# A minibinder for a Bacteroidota DUF6265 family protein

Target sequence: MCICCTSNELSKLYFLEGTWKVEGKEKFEVWERVGSSELTGFAYKLVDGQKNITETLRIKIEGGSIVYQATVPDQNEGVSVSFVLNESDNSCFSFENKKHDFPKKNQYKKVTKTKLEIQVLGDQDKGFSFVQKKE

Starting binder: QAEELIELLEEFAREAKNPDFRKLLEKVIELLRSGELSAEDFLDYFAGASPGSFQRQLAYIIDDFQ

Predicted complex (target, then binder):
Amino acid sequence: MCICCTSNELSKLYFLEGTWKVEGKEKFEVWERVGSSELTGFAYKLVDGQKNITETLRIKIEGGSIVYQATVPDQNEGVSVSFVLNESDNSCFSFENKKHDFPKKNQYKKVTKTKLEIQVLGDQDKGFSFVQKKE
Amino acid sequence: QAEELIELLEEFAREAKNPDFRKLLEKVIELLRSGELSAEDFLDYFAGASPGSFQRQLAYIIDDFQ
Repeated sequence: MCICCTSNELSKLYFLEGTWKVEGKEKFEVWERVGSSELTGFAYKLVDGQKNITETLRIKIEGGSIVYQATVPDQNEGVSVSFVLNESDNSCFSFENKKHDFPKKNQYKKVTKTKLEIQVLGDQDKGFSFVQKKE
Repeated sequence: QAEELIELLEEFAREAKNPDFRKLLEKVIELLRSGELSAEDFLDYFAGASPGSFQRQLAYIIDDFQ
């Protein structure tokens, strides 16, 4: 019998909880735990000292998978884009959607407890990267 | 540099299935080629963009240059 089935599958992502600032920018990503099966969050930028929400975010367990959901309020009539965690990749937390034009991967690499490298990738892992630091 | 960024965005445009997304990419590529938009300014729009907002950021760039 598998006792590890009682472990919280999201616990490995709890380091995300808090406020992360994009290095050198007034852009932020916030995460909060909701029970044992969900993280909720949002991305925002500061414009003249005011928060301007750019996306709402969720990480949840759906059908035995960990799923990252991003919603842009005024894009695609508010329809979410979902990315599934690649649990075979131990080098980073890679959230993937092969059917999306761009990105196909959104990767969180934990450099330290307070430093993340984010990669936003398309085909052949080409794309952009940036650093976020925890406040 | 702008040439490498243009090549990347052209590759995304060739791969794009959504014609509206492709058209936004093509317009931004034109701004980069003309020099109206620098590669550094482009990257500033996308640093910290969450995965759902890439198309929206392209639209914002284009609106700023109209």

All structures here are predicted, and every effect comes from comparing computed interfaces rather than from measurement.

## Helix 1, helix 3 and the central loop

The first mutant combines L9Y and D44E. Binder Leu9, in helix 1, only grazes target Phe128, while Asp44, in helix 3, forms a salt bridge with target Lys25. Compared with its parent, the starting design, the mutant has much looser predicted binding. Glu44 lacks the salt bridge, and binder Leu5, Leu8 and Phe12 lose hold of Phe128. The bulky tyrosine may displace helix 1, though either mutation could be responsible.

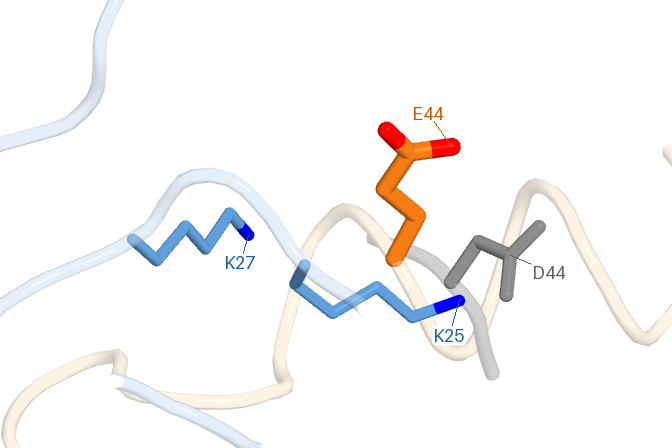
D44E beside target Lys25 and Lys27, with the old side chain gray, the new one orange and target residues blue. Throughout, dashed lines are the polar contacts of just the one model drawn; some don't hold up in repeat predictions, and the text doesn't count them.

Next come S50N and Q55E. Binder Ser50, in the central loop, hydrogen-bonds to target Glu55; the binder's own Gln55 makes no lasting contact. Predicted binding resembles the parent's, so neither mutation is kept. Asn50 adds hydrogen bonds to target Glu29 and Tyr68, which may merely repay the cost of stripping water from these polar groups.

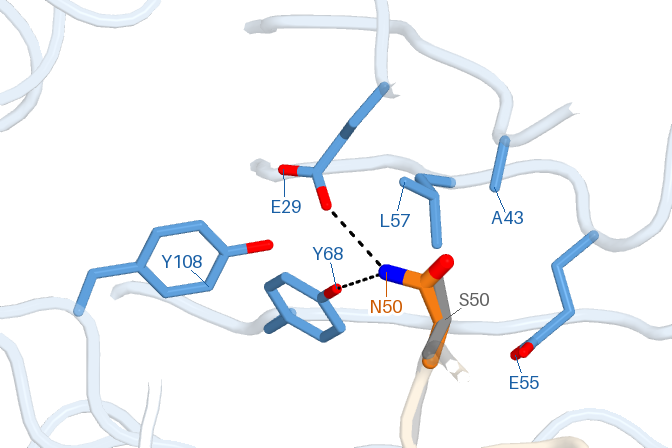
S50N with target Glu29, Glu55, Leu57 and Tyr68.

S50G removes that same serine side chain and its contact with target Glu55. So mutated, the binder is expected to bind more strongly, and it becomes the parent. Gly50 bonds to Glu55 through its backbone. Glycine's conformational freedom may let the loop settle more comfortably.

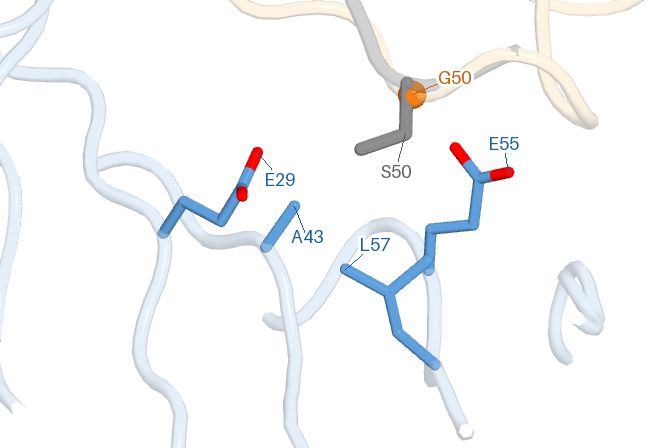
S50G with target Glu29, Ala43, Glu55 and Leu57.

## Around target Phe102 and Asp123

F12L and F54N replace two binder phenylalanines, in helices 1 and 4, that both rest against target Phe102 and Phe128. Together they are predicted to be detrimental, and the parent stays. Both new residues reach Phe102, with Asn54 bonding to its backbone, but neither holds Phe128. The hydrogen bond probably cannot make up for the lost hydrophobic cover.

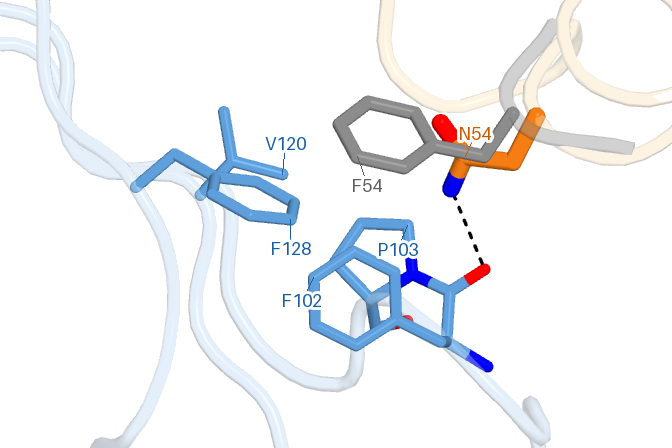
F54N with target Phe102, Pro103, Val120 and Phe128.

E15S shortens binder Glu15, which lies against target Asp123 despite their shared negative charge. The calculation leaves binding essentially unchanged, and the mutation is dropped. Ser15 only brushes target Asp101 and Asp123, so any relief from repulsion may be offset by lost contact.

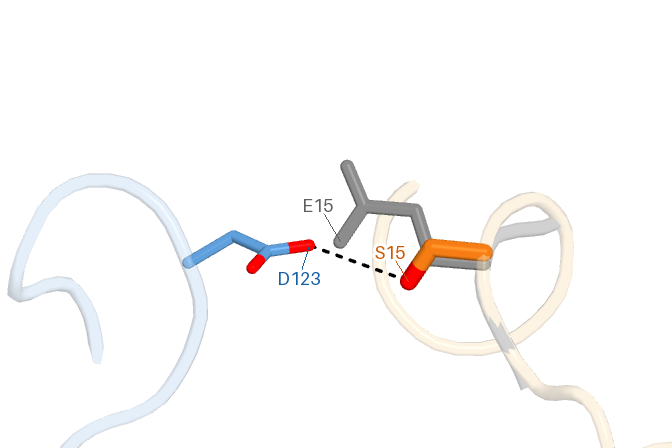
E15S beside target Asp123.

E11Q and E15Q neutralize both binder Glu11, which pairs with target Lys126, and Glu15 next to Asp123. With these mutations the modelled association seems to hold, and the parent is retained. Gln11 gives up the salt bridge while Gln15 stays against Asp123. Losing an attraction and a repulsion may cancel out, or both may be weak.

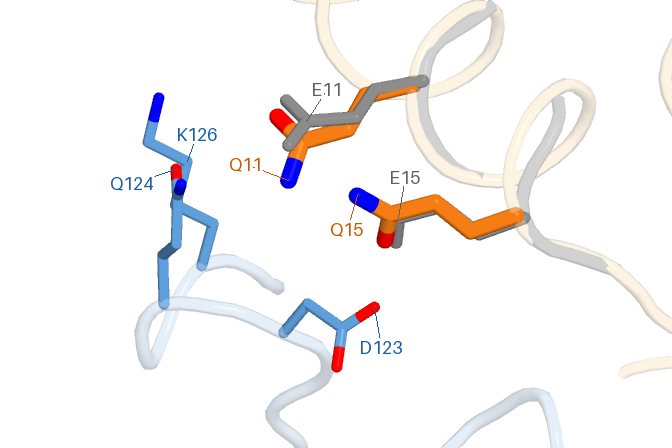
E11Q and E15Q with target Asp123, Gln124 and Lys126.

## Helix 3 and the loop that follows it

In the F46L and P51N mutant, the original binder Phe46 has only glancing contact with the target, whereas Pro51 nestles among target Tyr68, Phe83, Pro103 and Asn106. The pair gives looser predicted binding and is discarded. Leu46 reaches target Phe128, but Asn51 keeps only Tyr68, to which it hydrogen-bonds. A polar amide may suit this largely hydrophobic pocket poorly, although its effect is not isolated.

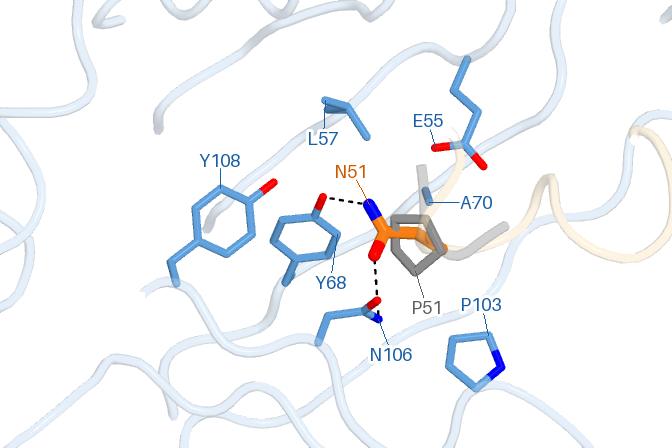
P51N with target Tyr68, Ala70, Pro103 and Asn106.

L9R and A47V change binder Leu9, at the fringe of target Phe128, and Ala47, which contacts target Lys25 and Phe130 and bonds through its backbone to Lys27. Computed binding falls far behind that of the parent, which stays. Val47 additionally reaches Phe128, but binder Phe12 and Phe42 lose that ring, and Arg9 finds no regular partner. Both Leu9 replacements accompany disrupted packing around Phe128, suggesting that the leucine supports the binder's fold, though neither is tested alone.

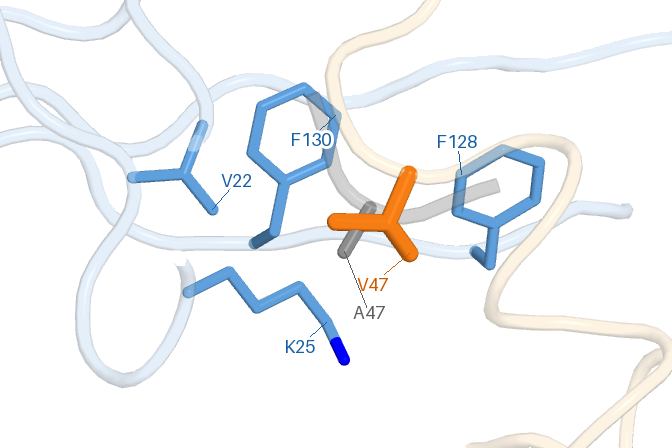
A47V with target Val22, Lys25, Phe128 and Phe130.

A47R and A49V enlarge two binder loop alanines: Ala47, against target Lys25 and Phe130, and Ala49, lightly touching target Glu55 and Phe130. This mutant is predicted to bind more strongly and becomes the parent. Arg47 keeps the alanine's contacts despite bringing positive charge near Lys25, and Val49 remains peripheral. Backbone hydrogen bonds rearrange: binder Asp44 switches from target Lys27 to Lys25, and Ser53 replaces Gly50 at Glu55. The loop may be better seated, but neither mutation can be credited alone.

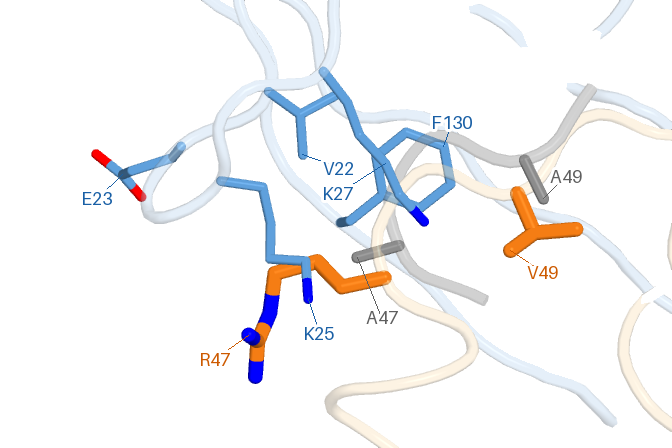
A47R and A49V with target Val22, Glu23, Lys25, Lys27 and Phe130.

P51A trims the binder proline in the pocket of target Tyr68, Phe83, Pro103 and Asn106. It is predicted to be neutral and is not adopted. Ala51 retains Phe83 and Asn106, the first of which the asparagine also failed to keep, so a small nonpolar side chain appears sufficient.

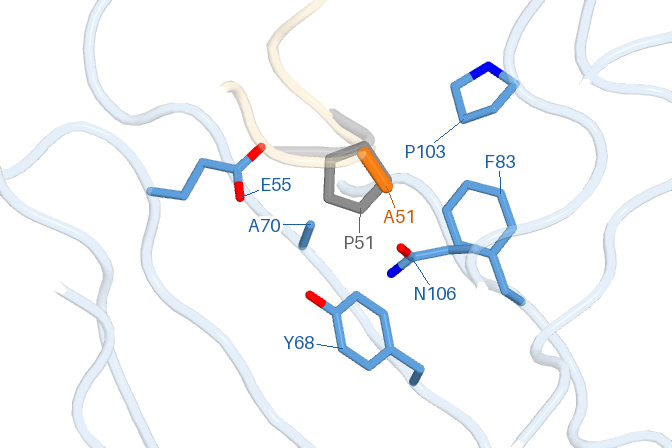
P51A with target Tyr68, Phe83, Pro103 and Asn106.

F42L and G48R alter binder Phe42, which leans on target Phe128, and Gly48, which skims target Val22, Lys27 and Phe130. The computation predicts greatly weakened binding, so the parent stands. Arg48 gains salt bridges to target Glu29 and Glu55, while Leu42 no longer engages the target. The lost aromatic contact, or strain from replacing a loop glycine, may outweigh the new charge pairs.

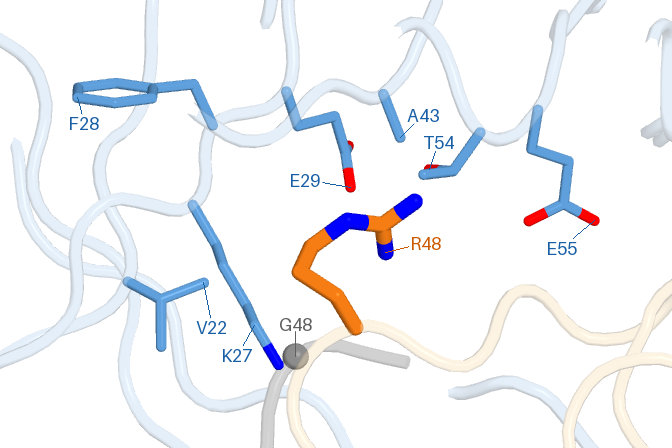
G48R with target Val22, Lys27, Glu29 and Glu55.

## Helices 1 and 4

E15I and R56K replace binder Glu15, beside target Asp123, and Arg56, which lies on target Val72 and bonds to the backbone of target Thr54. The predicted association holds steady, and neither is carried forward. Ile15 still contacts Asp123, Lys56 loses the hydrogen bond, and binder Glu11 loses its salt bridge. These polar contacts may contribute little.

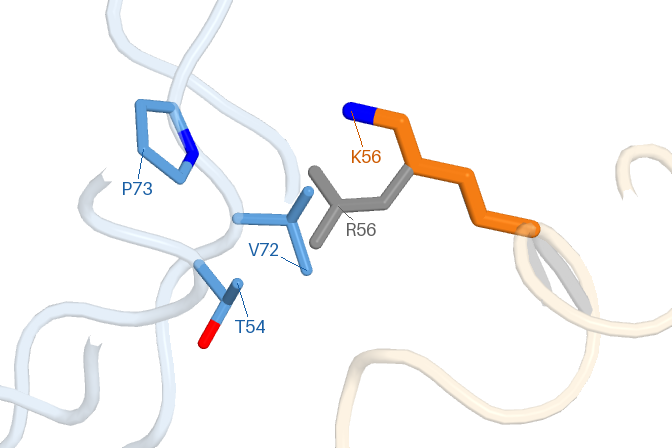
R56K with target Thr54, Val72 and Pro73.

F12Y and F54H put polar rings in place of the binder phenylalanines covering target Phe102 and Phe128. The result is much looser predicted binding, and the mutant is set aside. Tyr12 bonds to the backbone of target Lys126 and His54 contacts Phe102 and Pro103, but both leave Phe128. Burying polar atoms in this greasy patch is probably costly.

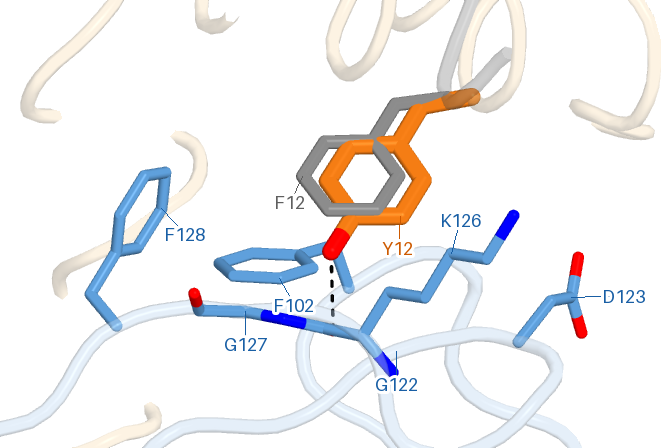
F12Y with target Phe102, Gly122, Lys126 and Phe128.

F54I changes only the helix 4 member of that pair on target Phe102 and Phe128. Modelled binding matches the parent's, and Phe54 stays. Ile54 trades Phe128 for Pro103, while binder Phe46 now meets Phe128. Hydrophobicity seems to matter more here than an aromatic ring.

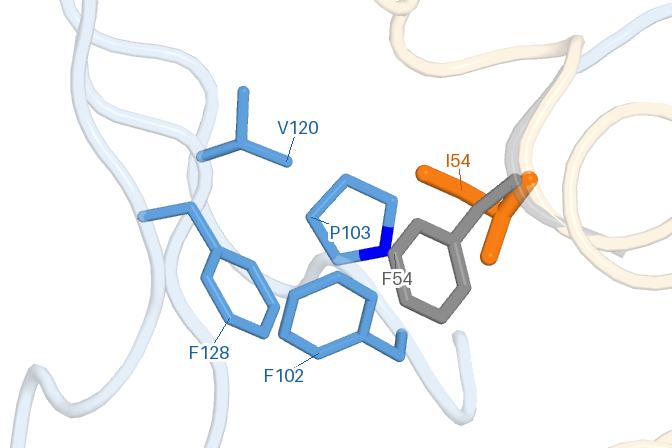
F54I with target Phe102, Pro103, Val120 and Phe128.

F12I makes the same substitution in helix 1, where binder Phe12 also spans target Phe102 and Phe128. The mutant is expected to bind about as strongly, leaving the parent in place. Ile12 keeps only Phe102, and binder Ala16 gains contact with target Asp101. Other binder side chains presumably cover Phe128 well enough.

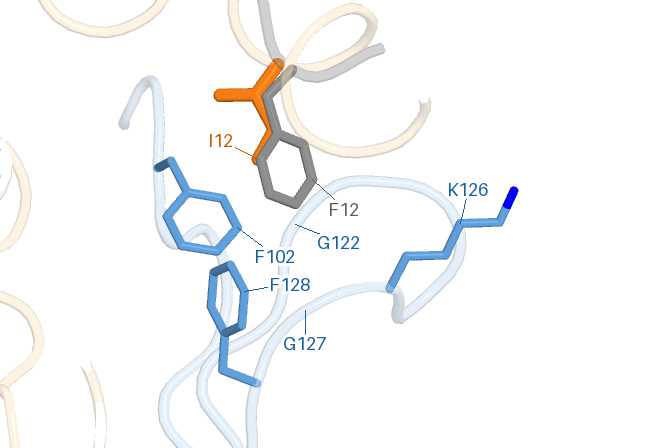
F12I with target Phe102, Gly122, Lys126 and Phe128.

F12L and E15D shrink binder Phe12, on those two target rings, and Glu15, against target Asp123. The combination is predicted to be neutral and is not kept. Leu12 retains Phe102, and Asp15 still faces a like charge. Leucine's tolerance here points to F54N as the likelier cause of the earlier loss with F12L, although the parents differ.

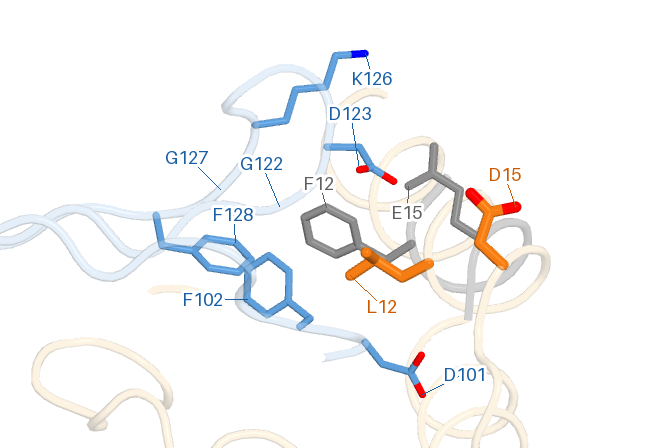
F12L and E15D with target Phe102, Asp123 and Phe128.

## The whole interface

The best design carries A47R, A49V and S50G. Its interface is confidently modelled, and its predicted binding is far better than the starting binder's.

Final binder: QAEELIELLEEFAREAKNPDFRKLLEKVIELLRSGELSAEDFLDYFRGVGPGSFQRQLAYIIDDFQ

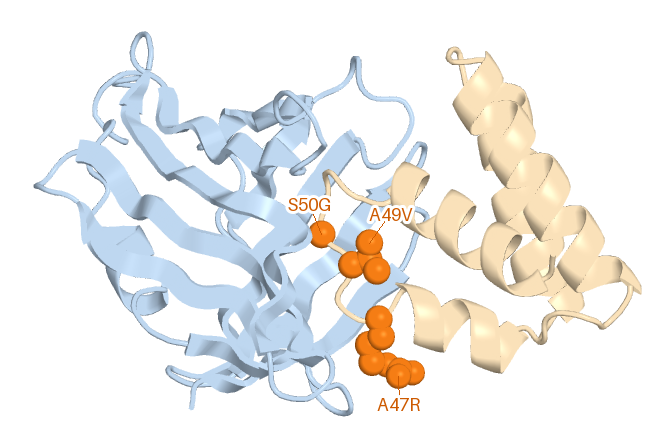
The final complex, with the target pale blue, the binder pale orange and side chains that differ from the start as orange spheres.

The predictions favor hydrophobic cover over target Phe102 and Phe128, supplied by binder Leu5, Leu8, Phe12, Phe21, Phe42, Leu43 and Phe54. Positions 12 and 54 each accept an aliphatic side chain, but mutants with polar residues there fare worse. Leu9, Phe42 and Gly48 are safest left alone, though each was changed only alongside another mutation.

In the central loop, the predictions favor glycine at 50, Arg47 together with Val49, and proline or alanine at 51 against target Phe83. Binder backbone hydrogen bonds to target Lys25, Lys27, Glu55 and Asp101 complete the interface, along with the salt bridge from Asp44 to Lys25. Charges at binder positions 11 and 15 appear to matter little. Above all, the models argue against trading nonpolar packing for extra hydrogen bonds or salt bridges.